# Side-chain replacements in a nanobody modelled against a histidine kinase domain

A histidine on a helical face, near both charged and hydrophobic side chains, is the most distinctive residue of this site. The target is a Verrucomicrobiota protein containing a signal transduction histidine kinase subgroup 3 dimerisation and phosphoacceptor domain, and the binder is a nanobody (VHH). All structures and binding outcomes were computed from models, not measured.

Target sequence: MSEISKGPGEPSLSAEELYRELHDGLCQSITASLFFAQNLRSRLQKADHRDEGLLDLADKVVNAATNATTDMRVLLKKLASDQPIPGNAAGRKGQD

Starting nanobody: EVQLVESGGGLVQAGGSLRLSCVASGIDVERYLMAWYRQPPGNERDWVATISRKNINYADSVKGRFTVSRDNAKNTLYLQMNSLEPEDTATYYCWDFMDDIWGQGTLVTVSS

Modelled complex:
């Protein structure tokens, strides 16, 4: 099985290209979403007229964004490890 | 092993400048999503800026005042902080997304 083959038909990305697109693009968006959700929650906690329903909703959004960030990390790690590169002997040290 | 070590924090007067460094080992700062966060006293960590191969993004509160850069030869991420305000007082951390690793942090205190 080859993830890297570029068959006919629709455009395809190599595993390395897909990893880089996700890492450089989508990961930034997911991480920014987590930060803004945390900021929103903090502002609601500090508001003079606290809305406990909105605070609960904000907590749920923060949790969902945290899970998305964690899931993305797991996916990227799996994608990076699915296709061993010939000559790759050591983990992180081999690339420095 | 992956390590991140922040430095460059200190006491500075409002309107001043500081440059923070994050020296990385075990990863290439050029290849990975890295970020600066800060934790004001008694508060949660706040996102400051993110850098990837293609993009740099800033939180609105620091945009125009803070600049992220990197020196790939020294494997170091920088945060240049200008026009500092007392609200910028915090412990600043660099963060490696892929390994979910933080440094020990460096304290910045901005006096009015």
């Amino acid at each position: 099985m080859s993830e890297i083959s570029k068959g006919p038909g629709e455009p395809s990305l190599s595993a390395e290209e897909l990893y880089r697109e996700l890492h450089d693009g989508l990961c930034q968006s997911i991480t920014a979403s987590l930060f803004f959700a945390q900021n929103l929650r903090s502002r609601l906690q500090k508001a003079d007229h606290r809305d406990e329903g909105l605070l609960d909703l904000a907590d749920k959004v923060v949790n969902a964004a945290t899970n998305a960030t964690t899931d993305m990390r797991v996916l990227l790690k799996k994608l990076a490890s699915d296709q061993p590169i010939p000559g790759n002997a050591a983990g992180r040290k081999g690339q420095d | 092993e992956v390590q991140l070590v922040e430095s460059g924090g200190g006491l500075v007067q409002a309107g001043g400048s500081l440059r923070l460094s994050c020296v990385a080992s075990g990863i290439d700062v050029e290849r990975y999503l890295m970020a600066w966060y800060r934790q004001p006293p008694g508060n949660e960590r706040d996102w400051v800026a993110t850098i990837s191969r293609k993009n740099i993004n800033y939180a609105d509160s620091v945009k125009g005042r803070f600049t992220v850069s990197r020196d790939n030869a020294k494997n170091t991420l920088y945060l240049q902080m200008n026009s500092l305000e007392p609200e910028d007082t915090a412990t600043y951390y660099c963060w490696d997304f892929m390994d979910d690793i933080w440094g020990q942090g460096t304290l910045v205190t901005v006096s009015s």

Residues are numbered sequentially along each chain, without an antibody numbering scheme. Replacements are always in the binder. Each variant was built on and compared with the reference, the best design up to that point.

## 1. R31H/F97E

In CDR1, R31 lay near the like charge of target R20. In CDR3, F97 packed against target C27, T69, M72, R73 and L76, and its backbone hydrogen-bonded to R73. Predicted affinity fell far below that of the starting design. No reliable pose emerged. Placing a carboxylate in a largely nonpolar patch was probably costly, although R31H may have contributed.

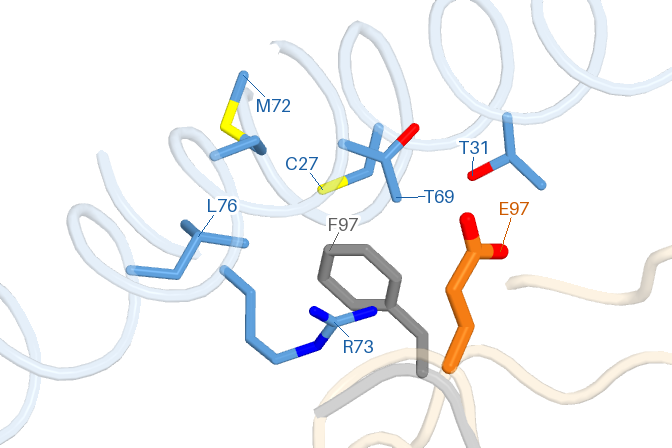
F97E on the earlier design's pose near target C27, M72, R73 and L76, with the old side chain gray, the new one orange and target residues blue. Each close-up shows one of several predicted models, with close polar atoms joined by dashes; the discussion ignores those that don't recur across predictions.

## 2. Y32K/D100S

Y32 in CDR1 grazed target Y19 and H23, while D100 in CDR3 formed a salt bridge with target R73. Predicted recognition of the target was about equal to that of the reference. K32 only brushed H23, S100 only brushed R73, and binder F97 left target T69. The salt bridge appeared dispensable, unless the lysine compensated for it.

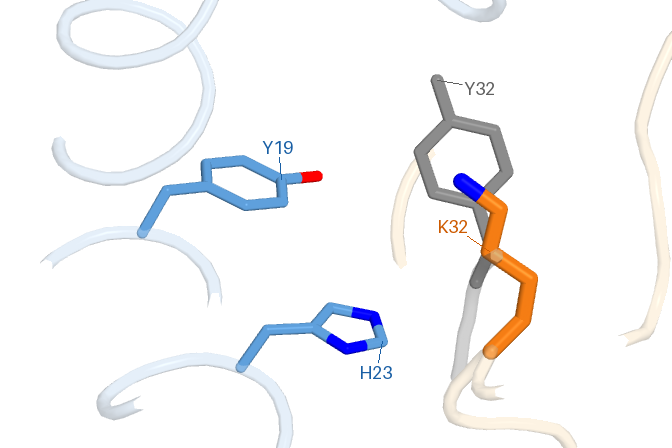
Y32K beside target Y19 and H23.

## 3. Y32D

Y32, still in marginal contact with target Y19 and H23, was replaced alone. The result was a better predicted binder and became the reference. D32 hydrogen-bonded to H23, while binder M98 lost its packing on target K77. A short hydrogen-bond acceptor may have suited the imidazole better than tyrosine or lysine did.

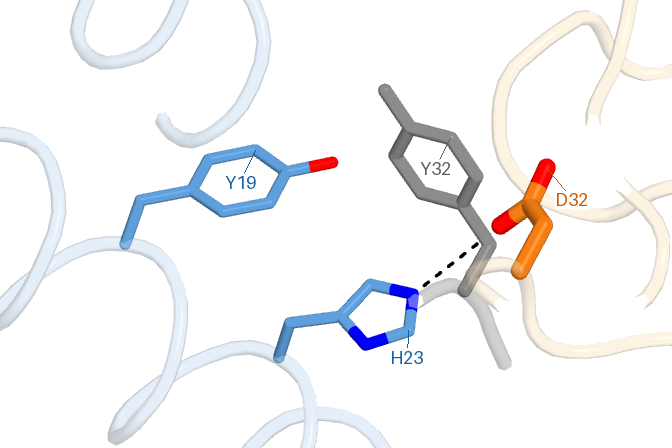
Y32D with target Y19 and H23.

## 4. E30M/N57Q

Neither E30 in CDR1 nor N57 in CDR2 touched the target consistently in the reference. The variant's modelled hold was stronger, and both replacements were carried forward. M30 made no lasting contact, and Q57 lightly touched target A32 and F36. Elsewhere, binder Y37 packed on target Q38, the backbone of binder W47 hydrogen-bonded to target N39, and binder D99 paired with target R92. Binder R31 moved away from target R20, though a salt bridge from binder D46 to target K46 was lost. The gain may have been indirect and could not be assigned to either replacement.

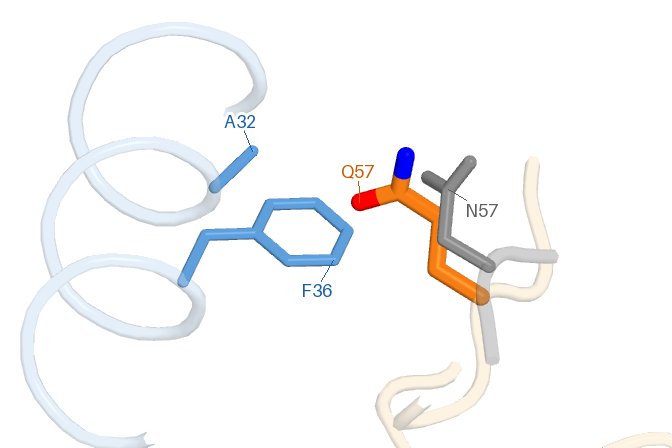
N57Q near target A32 and F36.

## 5. V29L/R31S/L33I

Within CDR1, V29 had no stable contact, R31 grazed target H23, and L33 packed on target T31. Predicted affinity stayed at roughly the reference level, and the variant was not adopted. L29 remained off the interface, S31 skimmed target R20 and H23, and I33 packed on target C27 and Q28. One packing contact had apparently been traded for others of similar value.

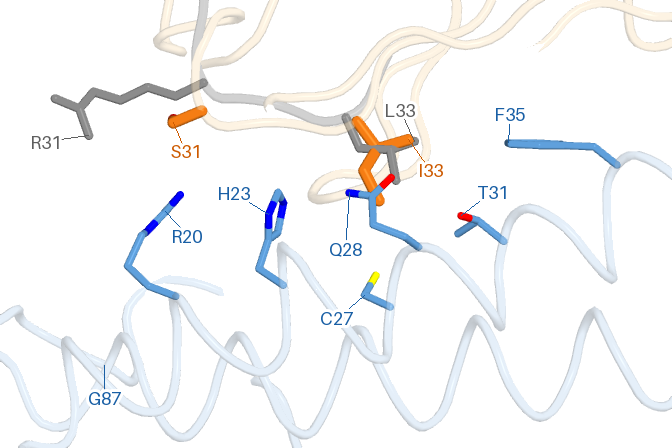
L33I and R31S with target R20, H23, C27, Q28 and T31.

## 6. I27P/A35R

Binder I27 lightly touched target R92 and K93, and binder A35 lightly touched target F35. Recognition was predicted to be far poorer than in the reference. The model found no dependable pose. Arginine may have been too large and polar for the space beside F35, or proline may have distorted CDR1.

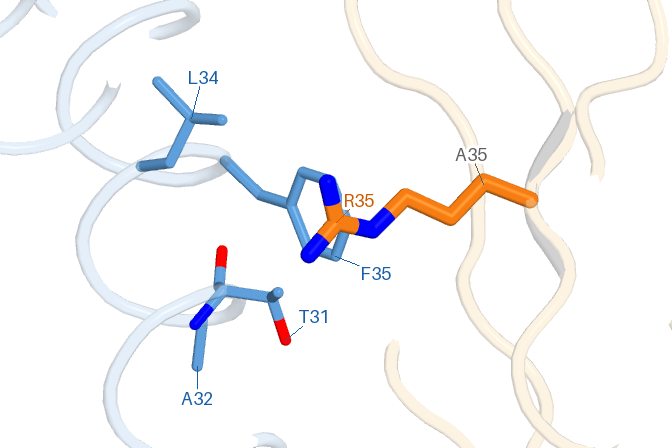
A35R on the earlier design's pose, near target T31, A32, L34 and F35.

## 7. S52A

S52 in CDR2 hydrogen-bonded to target Q28. Its replacement gave a worse predicted binder. A52 still packed on Q28 but lacked the hydroxyl needed for the bond, the likeliest cause of the decline. Binder D46 and W47 also lost hydrogen bonds to target N39, and binder D99 lost its salt bridge to target R92.

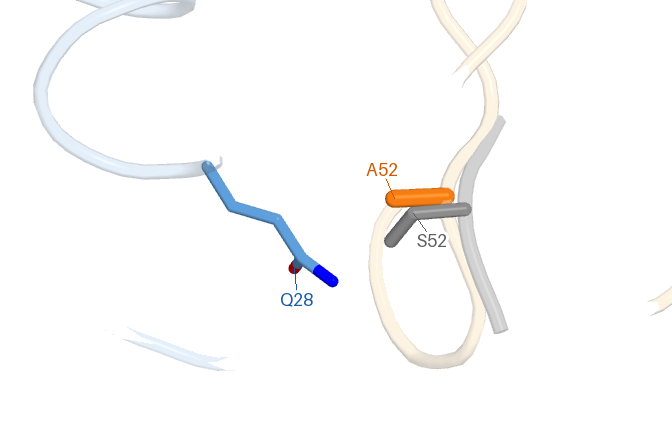
S52A beside target Q28.

## 8. D28T

D28 in CDR1 had no persistent target contact. With threonine there, the computed hold on the target was weaker. T28 made no steady contact either, but the pose shifted. Binder D32 gained a salt bridge to target R20, while the bonds to target N39 and the packing of binder M98 on target L76 disappeared. Any effect of this position was presumably indirect.

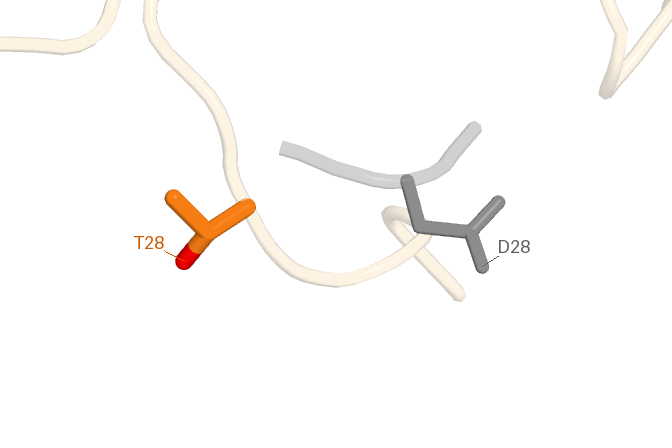
D28T with the old binder laid onto the new pose, where no target residue was close enough to draw.

## 9. D28I/D32S

In this reference, neither CDR1 aspartate contacted the target steadily. Predicted affinity diminished. I28 and S32 also made no lasting contact. Binder D46 gained a salt bridge to target K46, but it and binder W47 again lost their bonds to target N39. Contacts at the replaced positions did not explain the result.

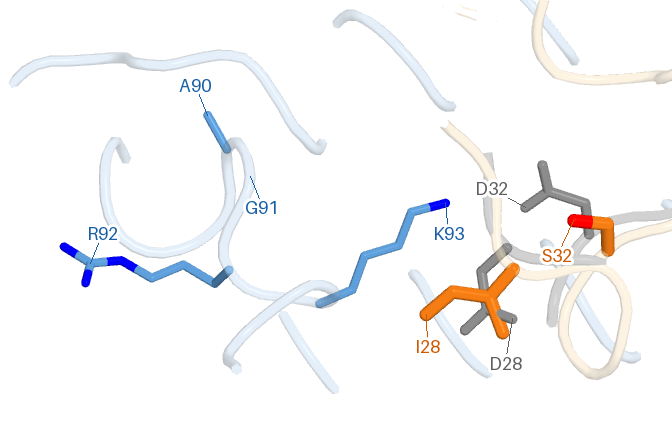
D28I and D32S with target A90, G91, R92 and K93.

## 10. M98F

M98 in CDR3 packed on target H23 and L76, and its backbone hydrogen-bonded to target K77. Modelled recognition was much poorer than in the reference. F98 kept the backbone bond and packed on L76 and K77, but no longer on H23, and the bonds to target N39 were lost. A rigid ring may fit here less well than flexible methionine, although the contacts hardly accounted for so large a drop.

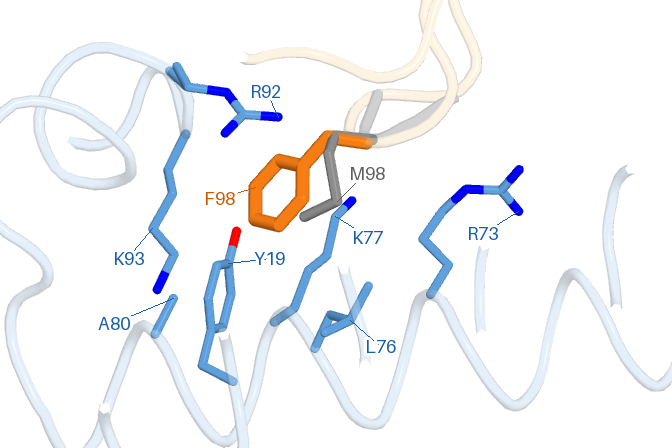
M98F among target Y19, R73, L76 and K77.

## 11. R31Q/T50M

Binder R31 grazed target H23, and T50 in CDR2 packed on target F35. Predicted binding was essentially unchanged, so the reference stood. Q31 still grazed H23, while M50 reached target Q28, T31 and F35. Binder L33 and A35 gained packing, but binder F97 lost target T31 and L76. Gains in one region may have been offset in the other.

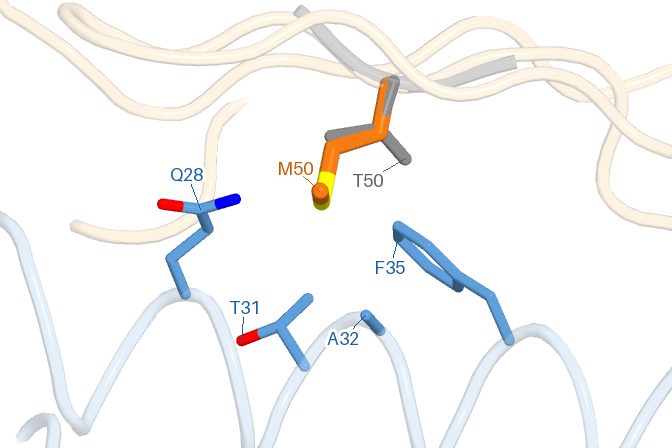
T50M with target Q28, T31, A32 and F35.

## 12. D28T/R31S/L33I

Binder D28 had no steady contact, R31 brushed target H23, and L33 packed on target T31. The predicted hold was stronger, and this variant became the reference. T28 and S31 made no stable contacts, but in a shifted pose I33 packed on target Q28, T31 and F35. Binder D32 packed on target H23 and hydrogen-bonded to Q28, and binder A35 packed on F35, while the bonds to target N39 were lost. D28T had been unfavorable alone and the other two neutral alongside V29L, so the benefit seemed to depend on the combination.

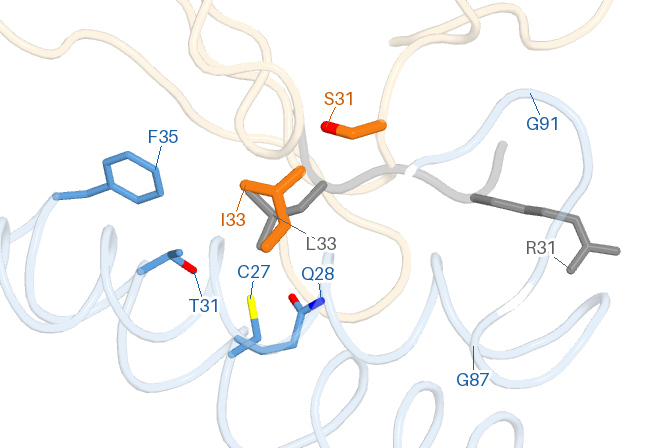
L33I and R31S with target C27, Q28, T31 and F35.

## 13. A35V/D100Y

Binder A35 packed on target F35, and binder D100 formed a salt bridge with target R73. Computed affinity dropped sharply. In a different pose, V35 packed on target T31 and Y100 on target R73 and R92. Since losing the salt bridge had been tolerated in variant 2, added bulk at either position was the more plausible cause.

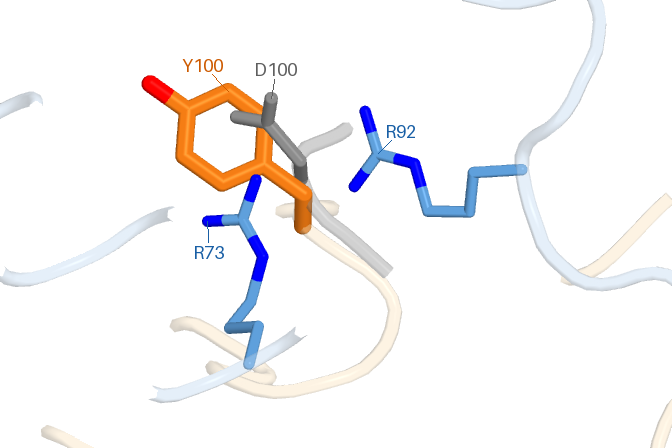
D100Y near target R73 and R92.

## 14. I33V/N55Q/Y58F

Binder I33 packed on target Q28, T31 and F35. In CDR2, N55 grazed Q28 and Y58 grazed target F36. Predicted recognition was far poorer. V33 only skimmed Q28 and T31, Q55 still grazed Q28, and F58 made no steady contact. Binder D32 and K54 both lost their contacts with Q28. Valine may have underfilled the site, though its effect was not isolated.

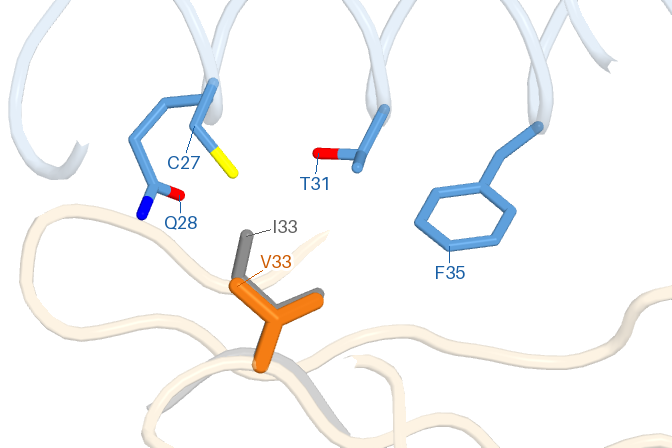
I33V facing target C27, Q28, T31 and F35.

## 15. T50N/D99F

T50 packed on target F35, and D99 in CDR3 lightly touched target K77. The pair gave a better predicted binder and was carried forward. N50 still packed on F35, and F99 had no consistent target contact. The contacts offered no explanation, and neither replacement was tested alone.

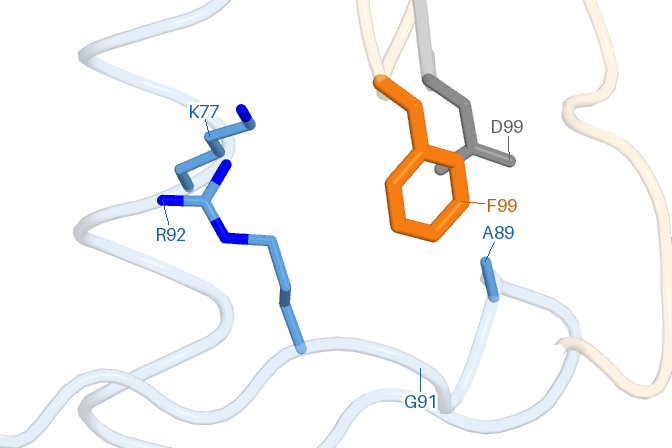
D99F with target K77, A89, G91 and R92.

## 16. G26P/I27D/I33F

Binder G26 and I27 made no steady contact, whereas I33 packed on target Q28, T31 and F35. The modelled hold was much weaker. P26 and D27 stayed off the interface, and F33 packed on target H23, C27 and Q28 instead. Binder D32 lost its bond to Q28, and binder W47 and K54 lost packing on target F36 and D24, respectively. The ring may have been too large, or the other replacements may have strained CDR1.

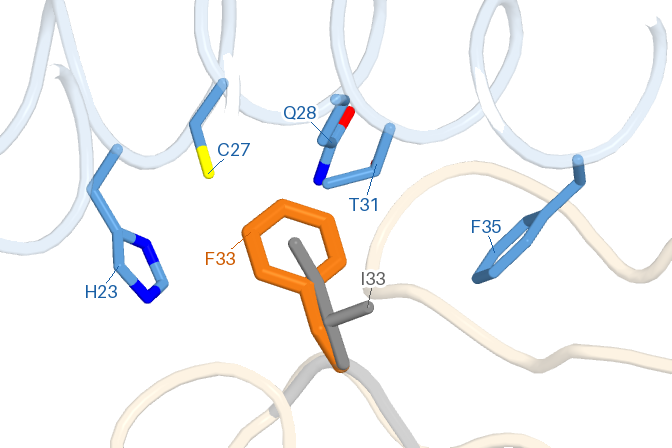
I33F with target H23, C27, Q28, T31 and F35.

## What the predictions favor at this site

The best design was variant 15, carrying D28T/E30M/R31S/Y32D/L33I/T50N/N57Q/D99F. It was predicted to bind far better than the starting nanobody, with a confidently modelled interface.

Final nanobody: EVQLVESGGGLVQAGGSLRLSCVASGITVMSDIMAWYRQPPGNERDWVANISRKNIQYADSVKGRFTVSRDNAKNTLYLQMNSLEPEDTATYYCWDFMFDIWGQGTLVTVSS

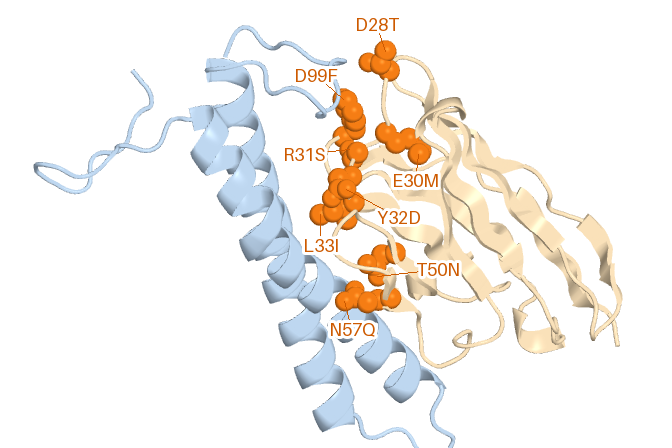
The final complex, with the target pale blue, the binder pale orange and side chains that differ from the start as orange spheres.

The predictions favored covering two largely nonpolar patches. Target F35 was surrounded by binder I33, A35, W47, N50 and W95, which suggested a medium aliphatic side chain at 33 and a small one at 35. Binder F97 covered target C27, T31, T69, R73 and L76, beside a flexible M98 on L76, and their backbones hydrogen-bonded to target R73 and K77, respectively.

Short polar side chains were favored around target H23 and Q28, where binder D32 and S52 both hydrogen-bonded to Q28. Binder R53, D46, D60 and D100 formed salt bridges with target D24, K46, R43 and R73, respectively, although the last appeared dispensable.

The clearest changes to avoid, each tested alone, were an aromatic ring at binder position 98 and loss of the hydroxyl at 52. Charge at 97, bulk at 35, and valine or phenylalanine at 33 were also disfavored in the predictions, but only in combination with other replacements.